The target was a DUF1492 domain-containing protein from Enterococcaceae, possibly a single domain of the full protein. The site lay mostly along its helices, on a surface that mixed many lysines and arginines with several aromatic residues.

Target sequence: MKDSTSKKKQYLKRYRIYMQRIDKLKEKMQELDVQMQGLSSQQITDMPRGGQGATLDDLLTKKEVLQHRLLNLNEIAIQTKYEIIDCIDLVDDNRYVEVLEAYFVEGLSFEDIAEDKSYSVRHIGYLYSKGLEVLKIDVD

The starting design, an 82-residue minibinder with two helices: QITLEEFKEDFEFFKDAYDEVVELLPLIPALKAKLADSDDDDEEDEEEEEETLSKLKVYEAEVENYMHVMVDFLESVAKALQ

Predicted structure:
Amino acid sequence: MKDSTSKKKQYLKRYRIYMQRIDKLKEKMQELDVQMQGLSSQQITDMPRGGQGATLDDLLTKKEVLQHRLLNLNEIAIQTKYEIIDCIDLVDDNRYVEVLEAYFVEGLSFEDIAEDKSYSVRHIGYLYSKGLEVLKIDVD
Amino acid sequence: QITLEEFKEDFEFFKDAYDEVVELLPLIPALKAKLADSDDDDEEDEEEEEETLSKLKVYEAEVENYMHVMVDFLESVAKALQ
Repeated sequence: MKDSTSKKKQYLKRYRIYMQRIDKLKEKMQELDVQMQGLSSQQITDMPRGGQGATLDDLLTKKEVLQHRLLNLNEIAIQTKYEIIDCIDLVDDNRYVEVLEAYFVEGLSFEDIAEDKSYSVRHIGYLYSKGLEVLKIDVD
Repeated sequence: QITLEEFKEDFEFFKDAYDEVVELLPLIPALKAKLADSDDDDEEDEEEEEETLSKLKVYEAEVENYMHVMVDFLESVAKALQ
């Protein structure tokens, strides 16, 4: 029973992890943009060699790599999102569906879900646990 | 304010929350240790580092959620004893 529930959680958590990775990539790209802006403003005063151009080219190349990874992760995340929604929607109880989707798809905390639905956090934990018990996943 | 049946049901979920915390807590220091070792400038290390950070954030959120379940239970029992 507990091992089966752990596999179900691992299956469902994939989307949360992909979204966190996407958010981190977006933050990294923003940091690169700031670095490139700062580097451009400093090049006139401190650059003794062609290293200026090579350094900016290095940052531009890194940005292109991150953009490619972001595109790939978004495609995977969208596919995973629909897989998880299809799986959760097979559960017969609407309360379980709403809690599982709010947690695994919308990325809300139990506290956020409890506030939104006017339940205690304890009751959200109950619905989450029961939802996982009845959830069926095709992981052979 | 709390029936015996409600207490028993709530205590089962408290125990479940405790078991999840016990399972997750060792994973968090392991991921943090992995991050400390991957502080190189290599691009391959950066991608693995970002994945590890994302797992860490998800696991920390899970522990926090289960801790809230446990705290809510203890508070409800304390309130019923007043």

All structures and binding changes here were predicted by computation, and none was confirmed by measurement. Each mutant was made from the best design so far, called the template, and compared with it. The first template was the starting design, which could not be placed on the target with confidence.

## Mutant 1: E23L, N65L, D72E

With E23L, N65L and D72E, binding was predicted to weaken. The changes swapped a polar residue for leucine on each binder helix and lengthened an acid on helix 2. Neither design had a reliable pose, so contacts could not explain the result.

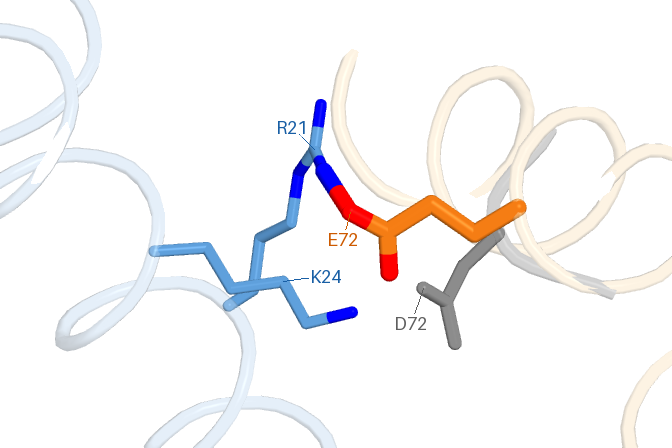
D72E near target R21 and K24, with the old binder laid onto the new pose, the old side chain gray, the new one orange and target residues blue. Only one of the repeated predictions is pictured each time, with dashes for its possible hydrogen bonds; the description keeps to bonds found in a majority of the models.

## Mutant 2: E50R

The E50R form performed worse than the template in the prediction. Its pose was also uncertain, though turning an acid on helix 2 into a base plausibly suited this positively charged site poorly.

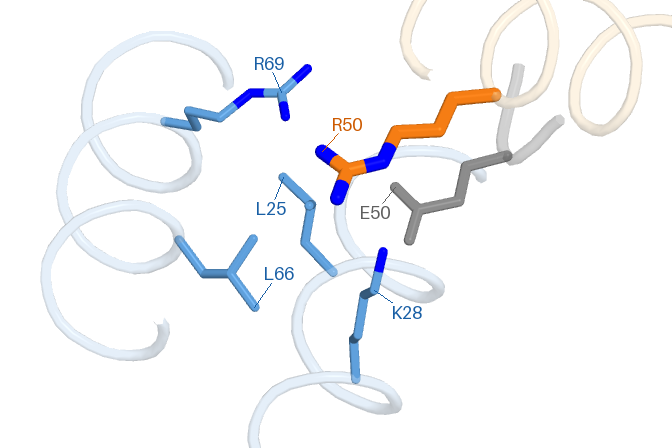
E50R with target L25, K28, L66 and R69.

## Mutant 3: S54A

The modelled interface for S54A was far better than the template's. The binder now took up a definite pose, with A54 on helix 2 resting against target Q20. Alanine favors helices more than serine does and has no hydroxyl needing a partner, either of which may have helped. This mutant became the template.

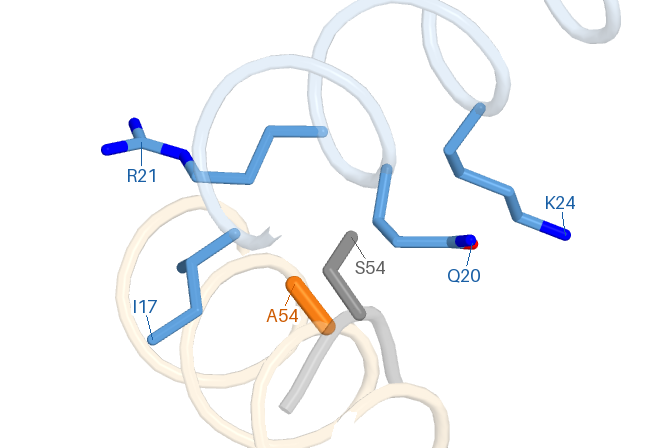
S54A with target I17, Q20, R21 and K24.

## Mutant 4: E47Q, F73Q

With E47Q and F73Q, predicted binding fell sharply. Binder Q47 still touched target R69 but lacked the glutamate's salt bridge. Q73 leaned on target R122, which the phenylalanine had only grazed, while binder D72 lost its salt bridge to that arginine. Losing these charge pairs may have mattered, but neither change was tested alone.

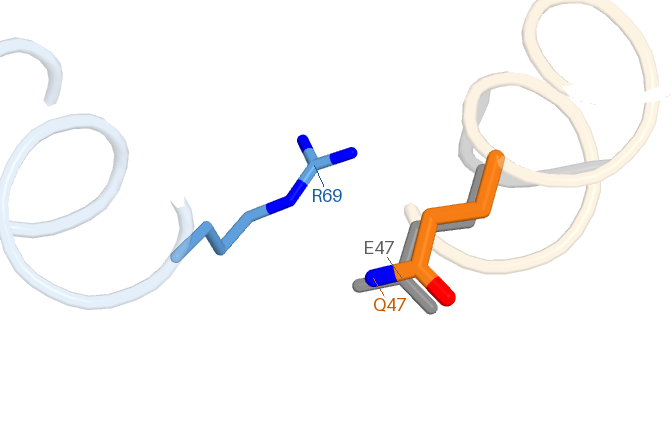
E47Q beside target R69.

## Mutant 5: E50V, A61P, D72S

The form carrying E50V, A61P and D72S was predicted to do far worse than the template. Binder E50 had formed salt bridges with target K28 and R69, whereas valine only packed against R21, K24, L25 and K28. Serine at 72 gave up the aspartate's salt bridge and backbone hydrogen bond to target R122. P61 made no lasting contact and could have distorted helix 2, so all three changes were suspects.

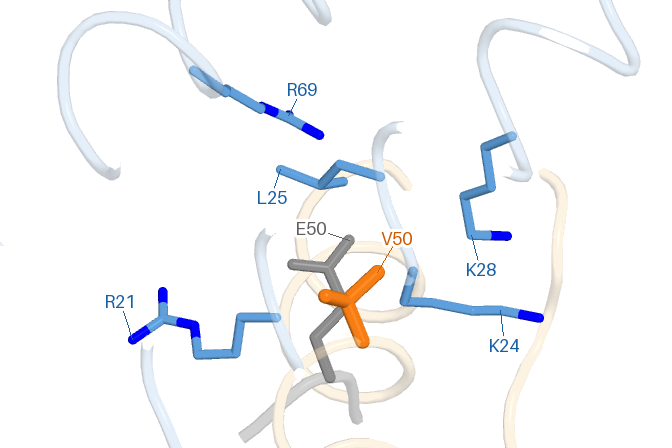
E50V among target R21, K24, L25, K28 and R69.

## Mutant 6: E62K, N65H, F73L

The computed interface for E62K, N65H and F73L was far worse, and the pose became unreliable. Binder E62 had paired with target K9 and K13, which a lysine would be expected to repel. Binder N65 had hydrogen-bonded to target Y103 and the backbone of F110, an arrangement histidine might not reproduce. F73 had contributed little direct contact.

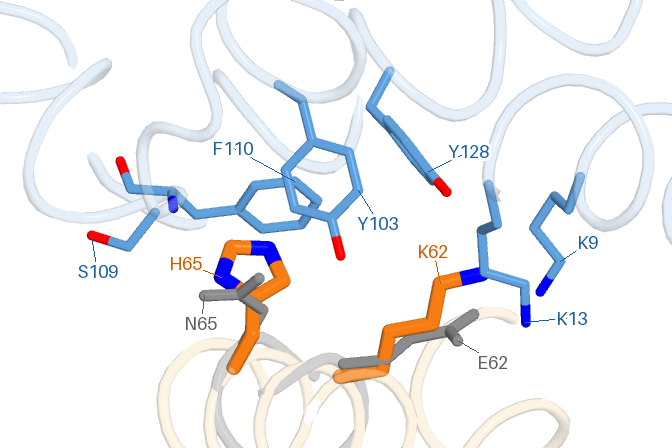
N65H and E62K, laid onto the earlier design's pose, with target K9, K13, Y103, S109, F110 and Y128.

## Mutant 7: D10Y, H68A

With D10Y and H68A, binding was predicted to improve. On binder helix 1, D10 had made a salt bridge to target R122. Tyrosine instead lay against R122, H123 and Y126 and hydrogen-bonded to H123. Binder A68 still touched target E111, without the histidine's hydrogen bond. The broad ring contact may have outweighed the lost polar pairs, though the changes were not separated. Both were carried forward.

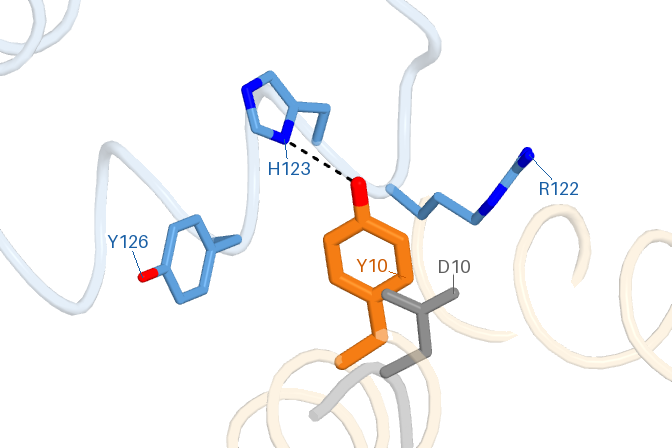
D10Y with target R122, H123 and Y126.

## Mutant 8: F13V, D16F, E62D

The F13V, D16F and E62D form outperformed the template in the prediction. Binder F13 had covered target G125, Y128 and S129. The smaller valine sat against G125 and Y126, while F16 took over Y128 and S129, where the aspartate had hardly reached. In effect, the ring moved one turn along helix 1.

On helix 2, D62 kept the salt bridge to target K13, added another to R16 and hydrogen-bonded to Y103. Either the repacking or the shorter acid could have helped, and all three changes joined the template.

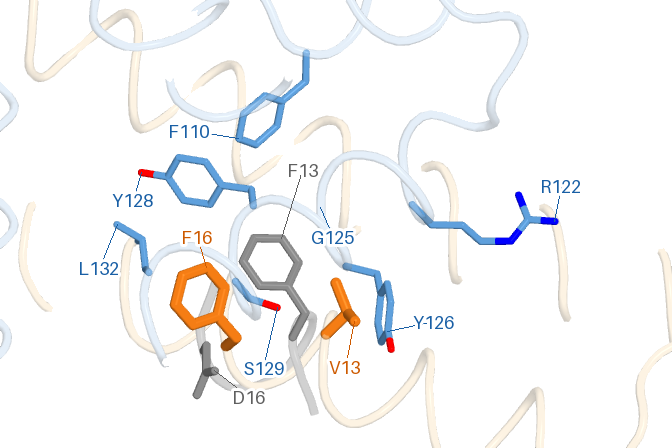
F13V and D16F with target G125, Y126, Y128, S129 and their neighbors.

## Mutant 9: Y10H, V13Y

The predicted interface for Y10H and V13Y was far worse than the template's. Binder H10 hydrogen-bonded to target R122 but lost the tyrosine's hold on H123. Y13 touched target R122 and Y126 and no longer sat on G125, and binder E9 lost contact with Y126. With F16 now a turn away, a large ring at 13 may have crowded the patch.

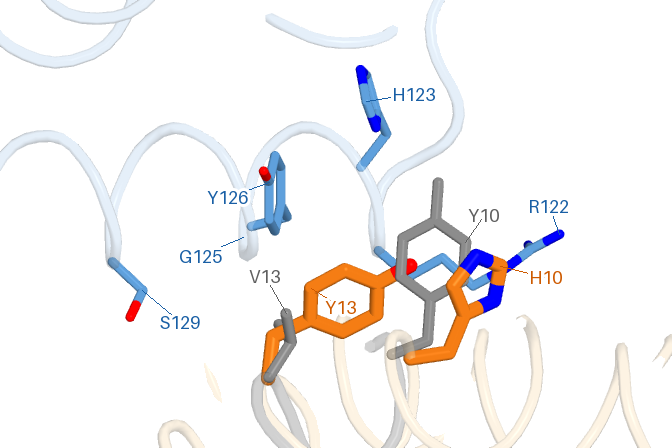
V13Y and Y10H with target R122, H123, G125, Y126 and S129.

## Mutant 10: E23R, E50T, V69H

With E23R, E50T and V69H, predicted binding dropped steeply and no dependable pose remained. Binder E23 had paired with target K9, and E50 with target K28 and R69. Binder V69 had rested on target F110. The mutant reversed one charge, removed another and made a hydrophobic contact more polar, any of which could have hurt.

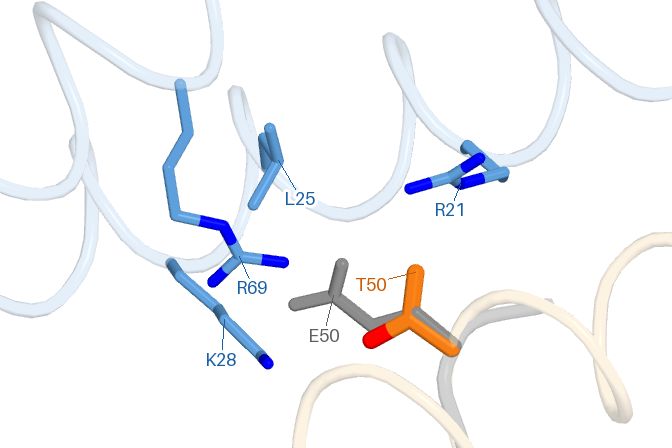
E50T, laid onto the earlier design's pose, with target R21, L25, K28 and R69.

## Mutant 11: K55L, N65T

The K55L and N65T form was predicted to fare worse than the template. Leucine at 55 touched target I17, as the lysine had. Threonine at 65 stayed against target Y103 and F110 but lost both of the asparagine's hydrogen bonds and its contact with S109. That made N65T the likelier cause, as threonine's short, branched side chain is a poor substitute for an amide.

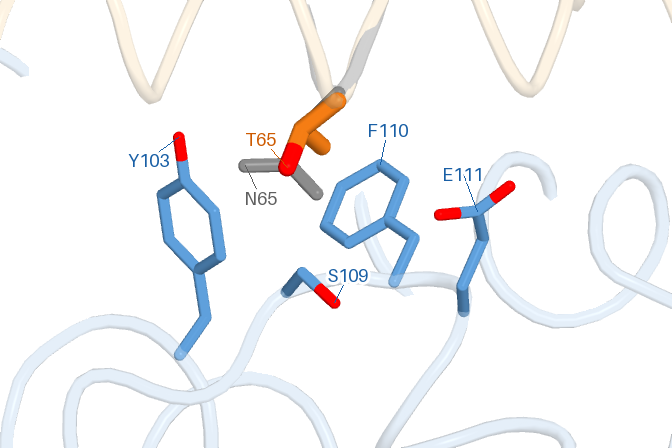
N65T with target Y103, S109, F110 and E111.

## Mutant 12: A61S, S76A

The modelled interface for A61S and S76A was about equal to the template's. Binder position 61 only brushed the target with either residue, and alanine at 76 met target R122 just as serine had. Neither hydroxyl seemed important, and the template stayed as it was.

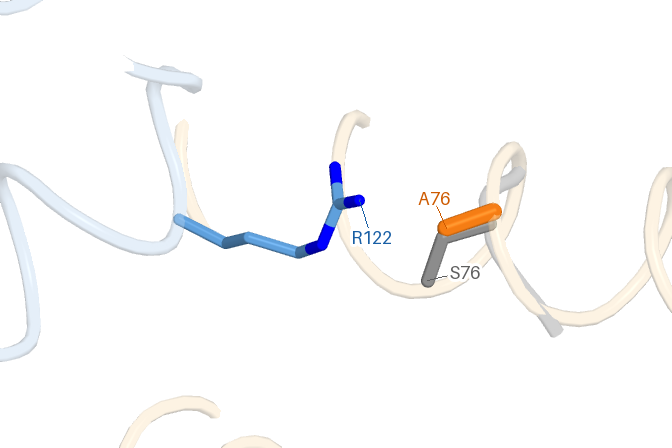
S76A beside target R122.

## Mutant 13: L27Q

With L27Q, predicted binding held steady. Neither leucine nor glutamine at this helix 1 position made lasting contact with the target, which probably explained the tolerance. The change was not kept.

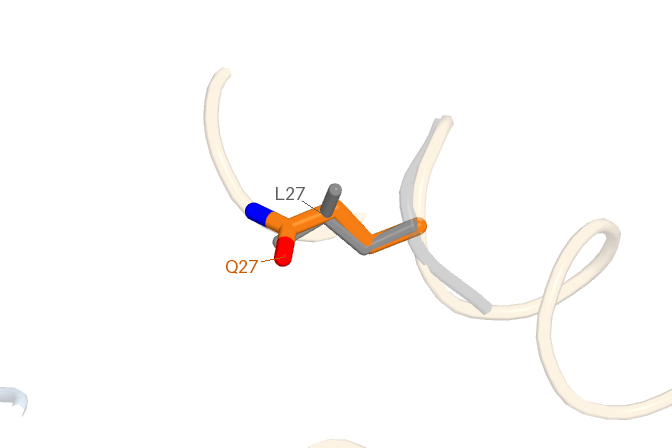
L27Q, with no target residue close enough to be drawn.

## Mutant 14: E5K, E51L, Y59D

The E5K, E51L and Y59D form was on a par with the template in the prediction. Binder position 5 stayed clear of the target. L51 lost the glutamate's salt bridge to target R21, while D59 replaced the tyrosine's packing on target K13 with a salt bridge. The loss and gain may have cancelled, and none of the changes was kept.

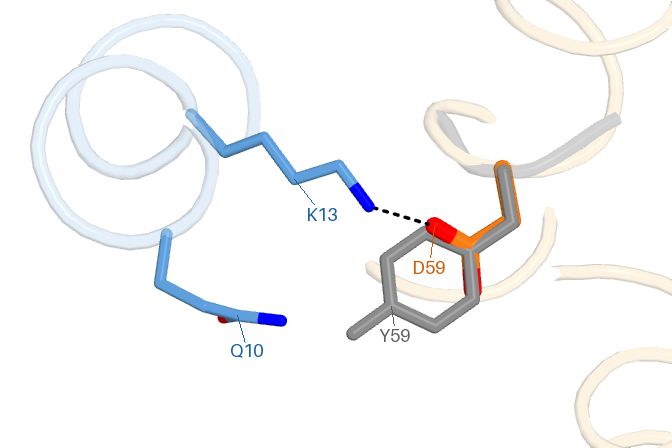
Y59D with target Q10 and K13.

## Mutant 15: E47I, K55T

The computed interface for E47I and K55T roughly matched the template's. Binder I47 packed against target R69 and gave up the glutamate's salt bridge to R21, but binder E50 picked up that arginine. T55 only skimmed target I17, where the lysine had packed. The neighboring acid appeared to cover for E47, and the template was retained.

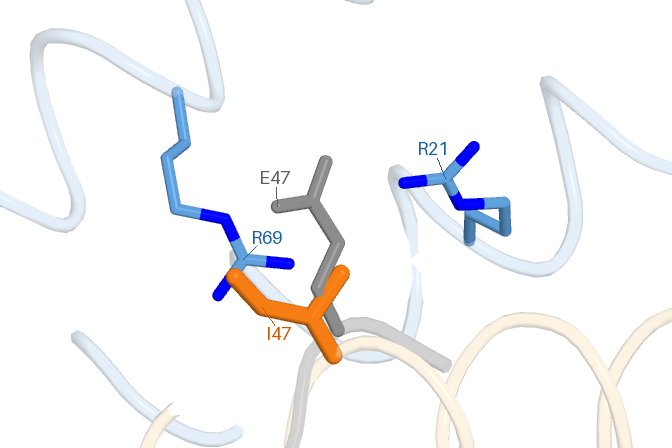
E47I with target R21 and R69.

## Mutant 16: K79A

With K79A, binding was predicted to stay about the same. This position, late in binder helix 2, had no stable target contact before or after. Far from the change, binder E47 switched partners from target R21 to R69, suggesting that this pairing was flexible. K79A was not adopted.

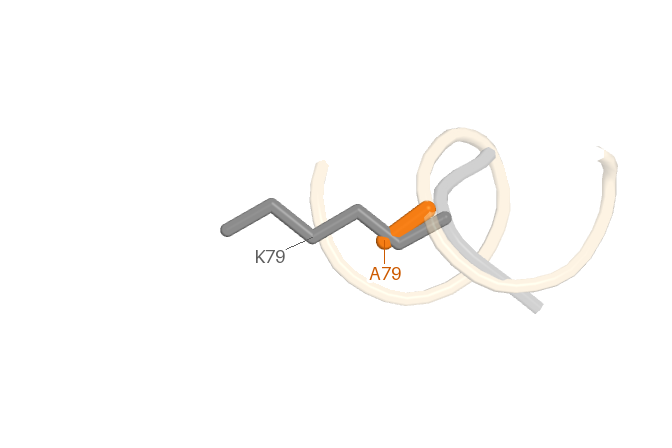
K79A, with no target residue near enough to be drawn.

## Mutant 17: E23D

The E23D form performed about as well as the template in the prediction. The shorter acid hardly reached target K9 and lost the glutamate's salt bridge. That pair therefore seemed dispensable, perhaps because the negative charge remained nearby. The template kept E23.

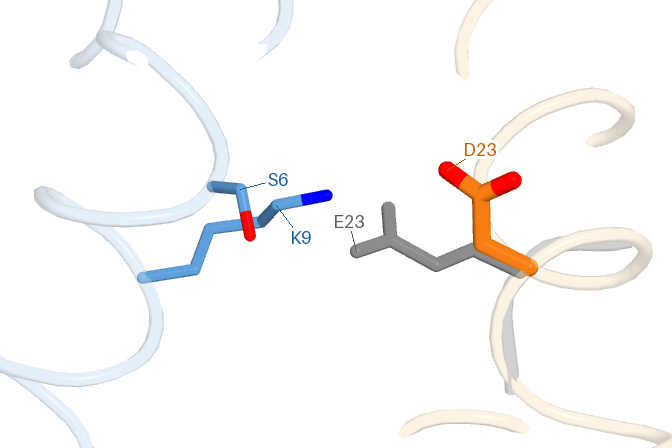
E23D with target S6 and K9.

## Mutant 18: A54T

The predicted interface for A54T was worse than the template's. Binder A54 had nestled against target I17 and Q20, whereas threonine touched Q20 and R21. Binder Y59 also lost target K13, and E9 lost Y126, hinting at a shifted fit. Alanine had now beaten both serine and threonine, suggesting a preference for a small, helix-friendly side chain without a hydroxyl.

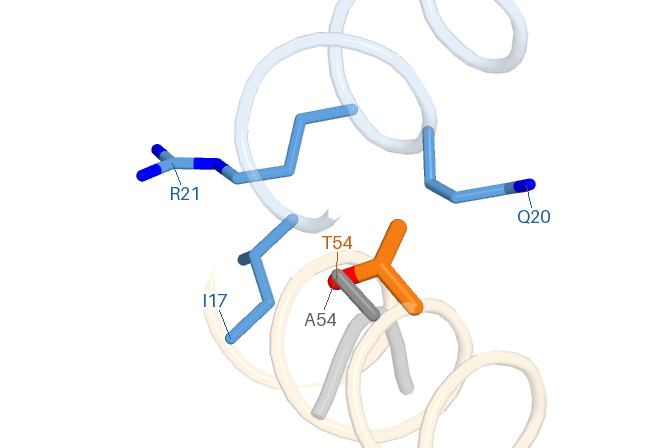
A54T with target I17, Q20 and R21.

## Mutant 19: I2M, E60K, S76A

With I2M, E60K and S76A, predicted binding weakened greatly and the pose became uncertain. Binder I2, in a loop, and E60, on helix 2, had made no persistent target contact, and S76A had been tolerated in mutant 12. Contacts did not explain this result, although E60K did make the binder less negative against a basic site.

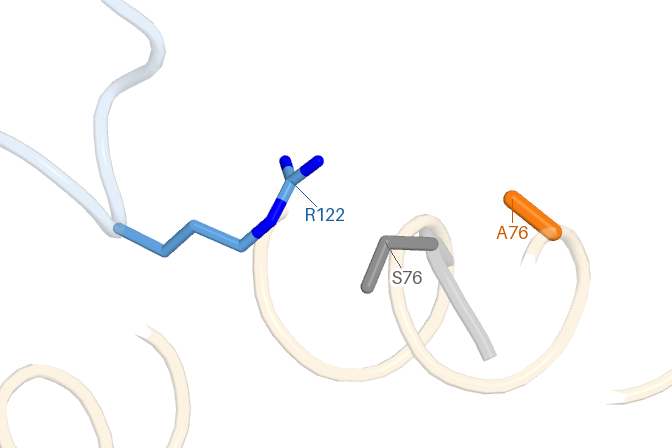
S76A, laid onto the earlier design's pose, beside target R122.

## What the predictions favored

The best design overall was mutant 8, carrying D10Y, F13V, D16F, S54A, E62D and H68A. It was predicted to bind far better than the start, with a confidently modelled interface.

Final sequence: QITLEEFKEYFEVFKFAYDEVVELLPLIPALKAKLADSDDDDEEDEEEEEETLAKLKVYEADVENYMAVMVDFLESVAKALQ

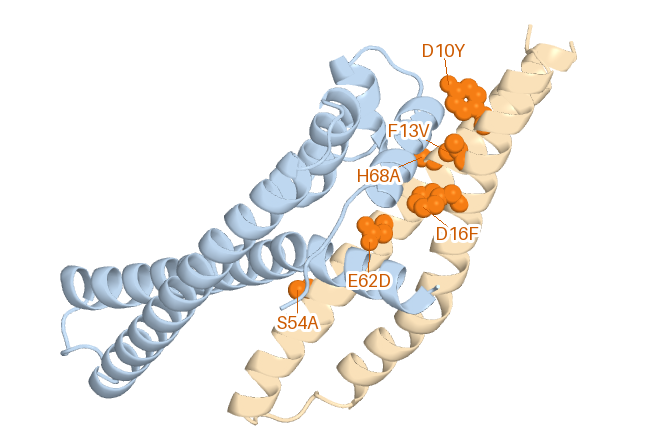
The whole final complex, with the target pale blue, the binder pale orange and side chains that differ from the start as orange spheres.

On binder helix 1, the predictions favored two rings with a compact residue between them: Y10 against target R122 and H123, V13 over G125 and Y126, and F16 on Y128 and S129. These residues arrived with other changes, so their individual contributions remained uncertain.

On helix 2, the clearest preference was alanine at 54, against target I17 and Q20. Acids met the target's positive charges, with binder E50 pairing with K28 and R69, D62 with K13 and R16, and D72 with R122. Binder N65 supplied an amide for hydrogen bonds to target Y103 and the F110 backbone, while binder Y66 and V69 covered the F110 ring. Binder positions 27 and 79 tolerated change, as did 47, 51, 55 and 59 in the combinations tried.

The predictions argued against a hydroxyl at binder position 54, proline within helix 2, and shrinking the ring at 10 while enlarging 13. Every mutant that replaced N65 or took the acid away from 50, 62 or 72 also fared worse, though usually with other changes alongside. The favored binder kept those polar partners, and its negative charge, facing the target's lysines and arginines.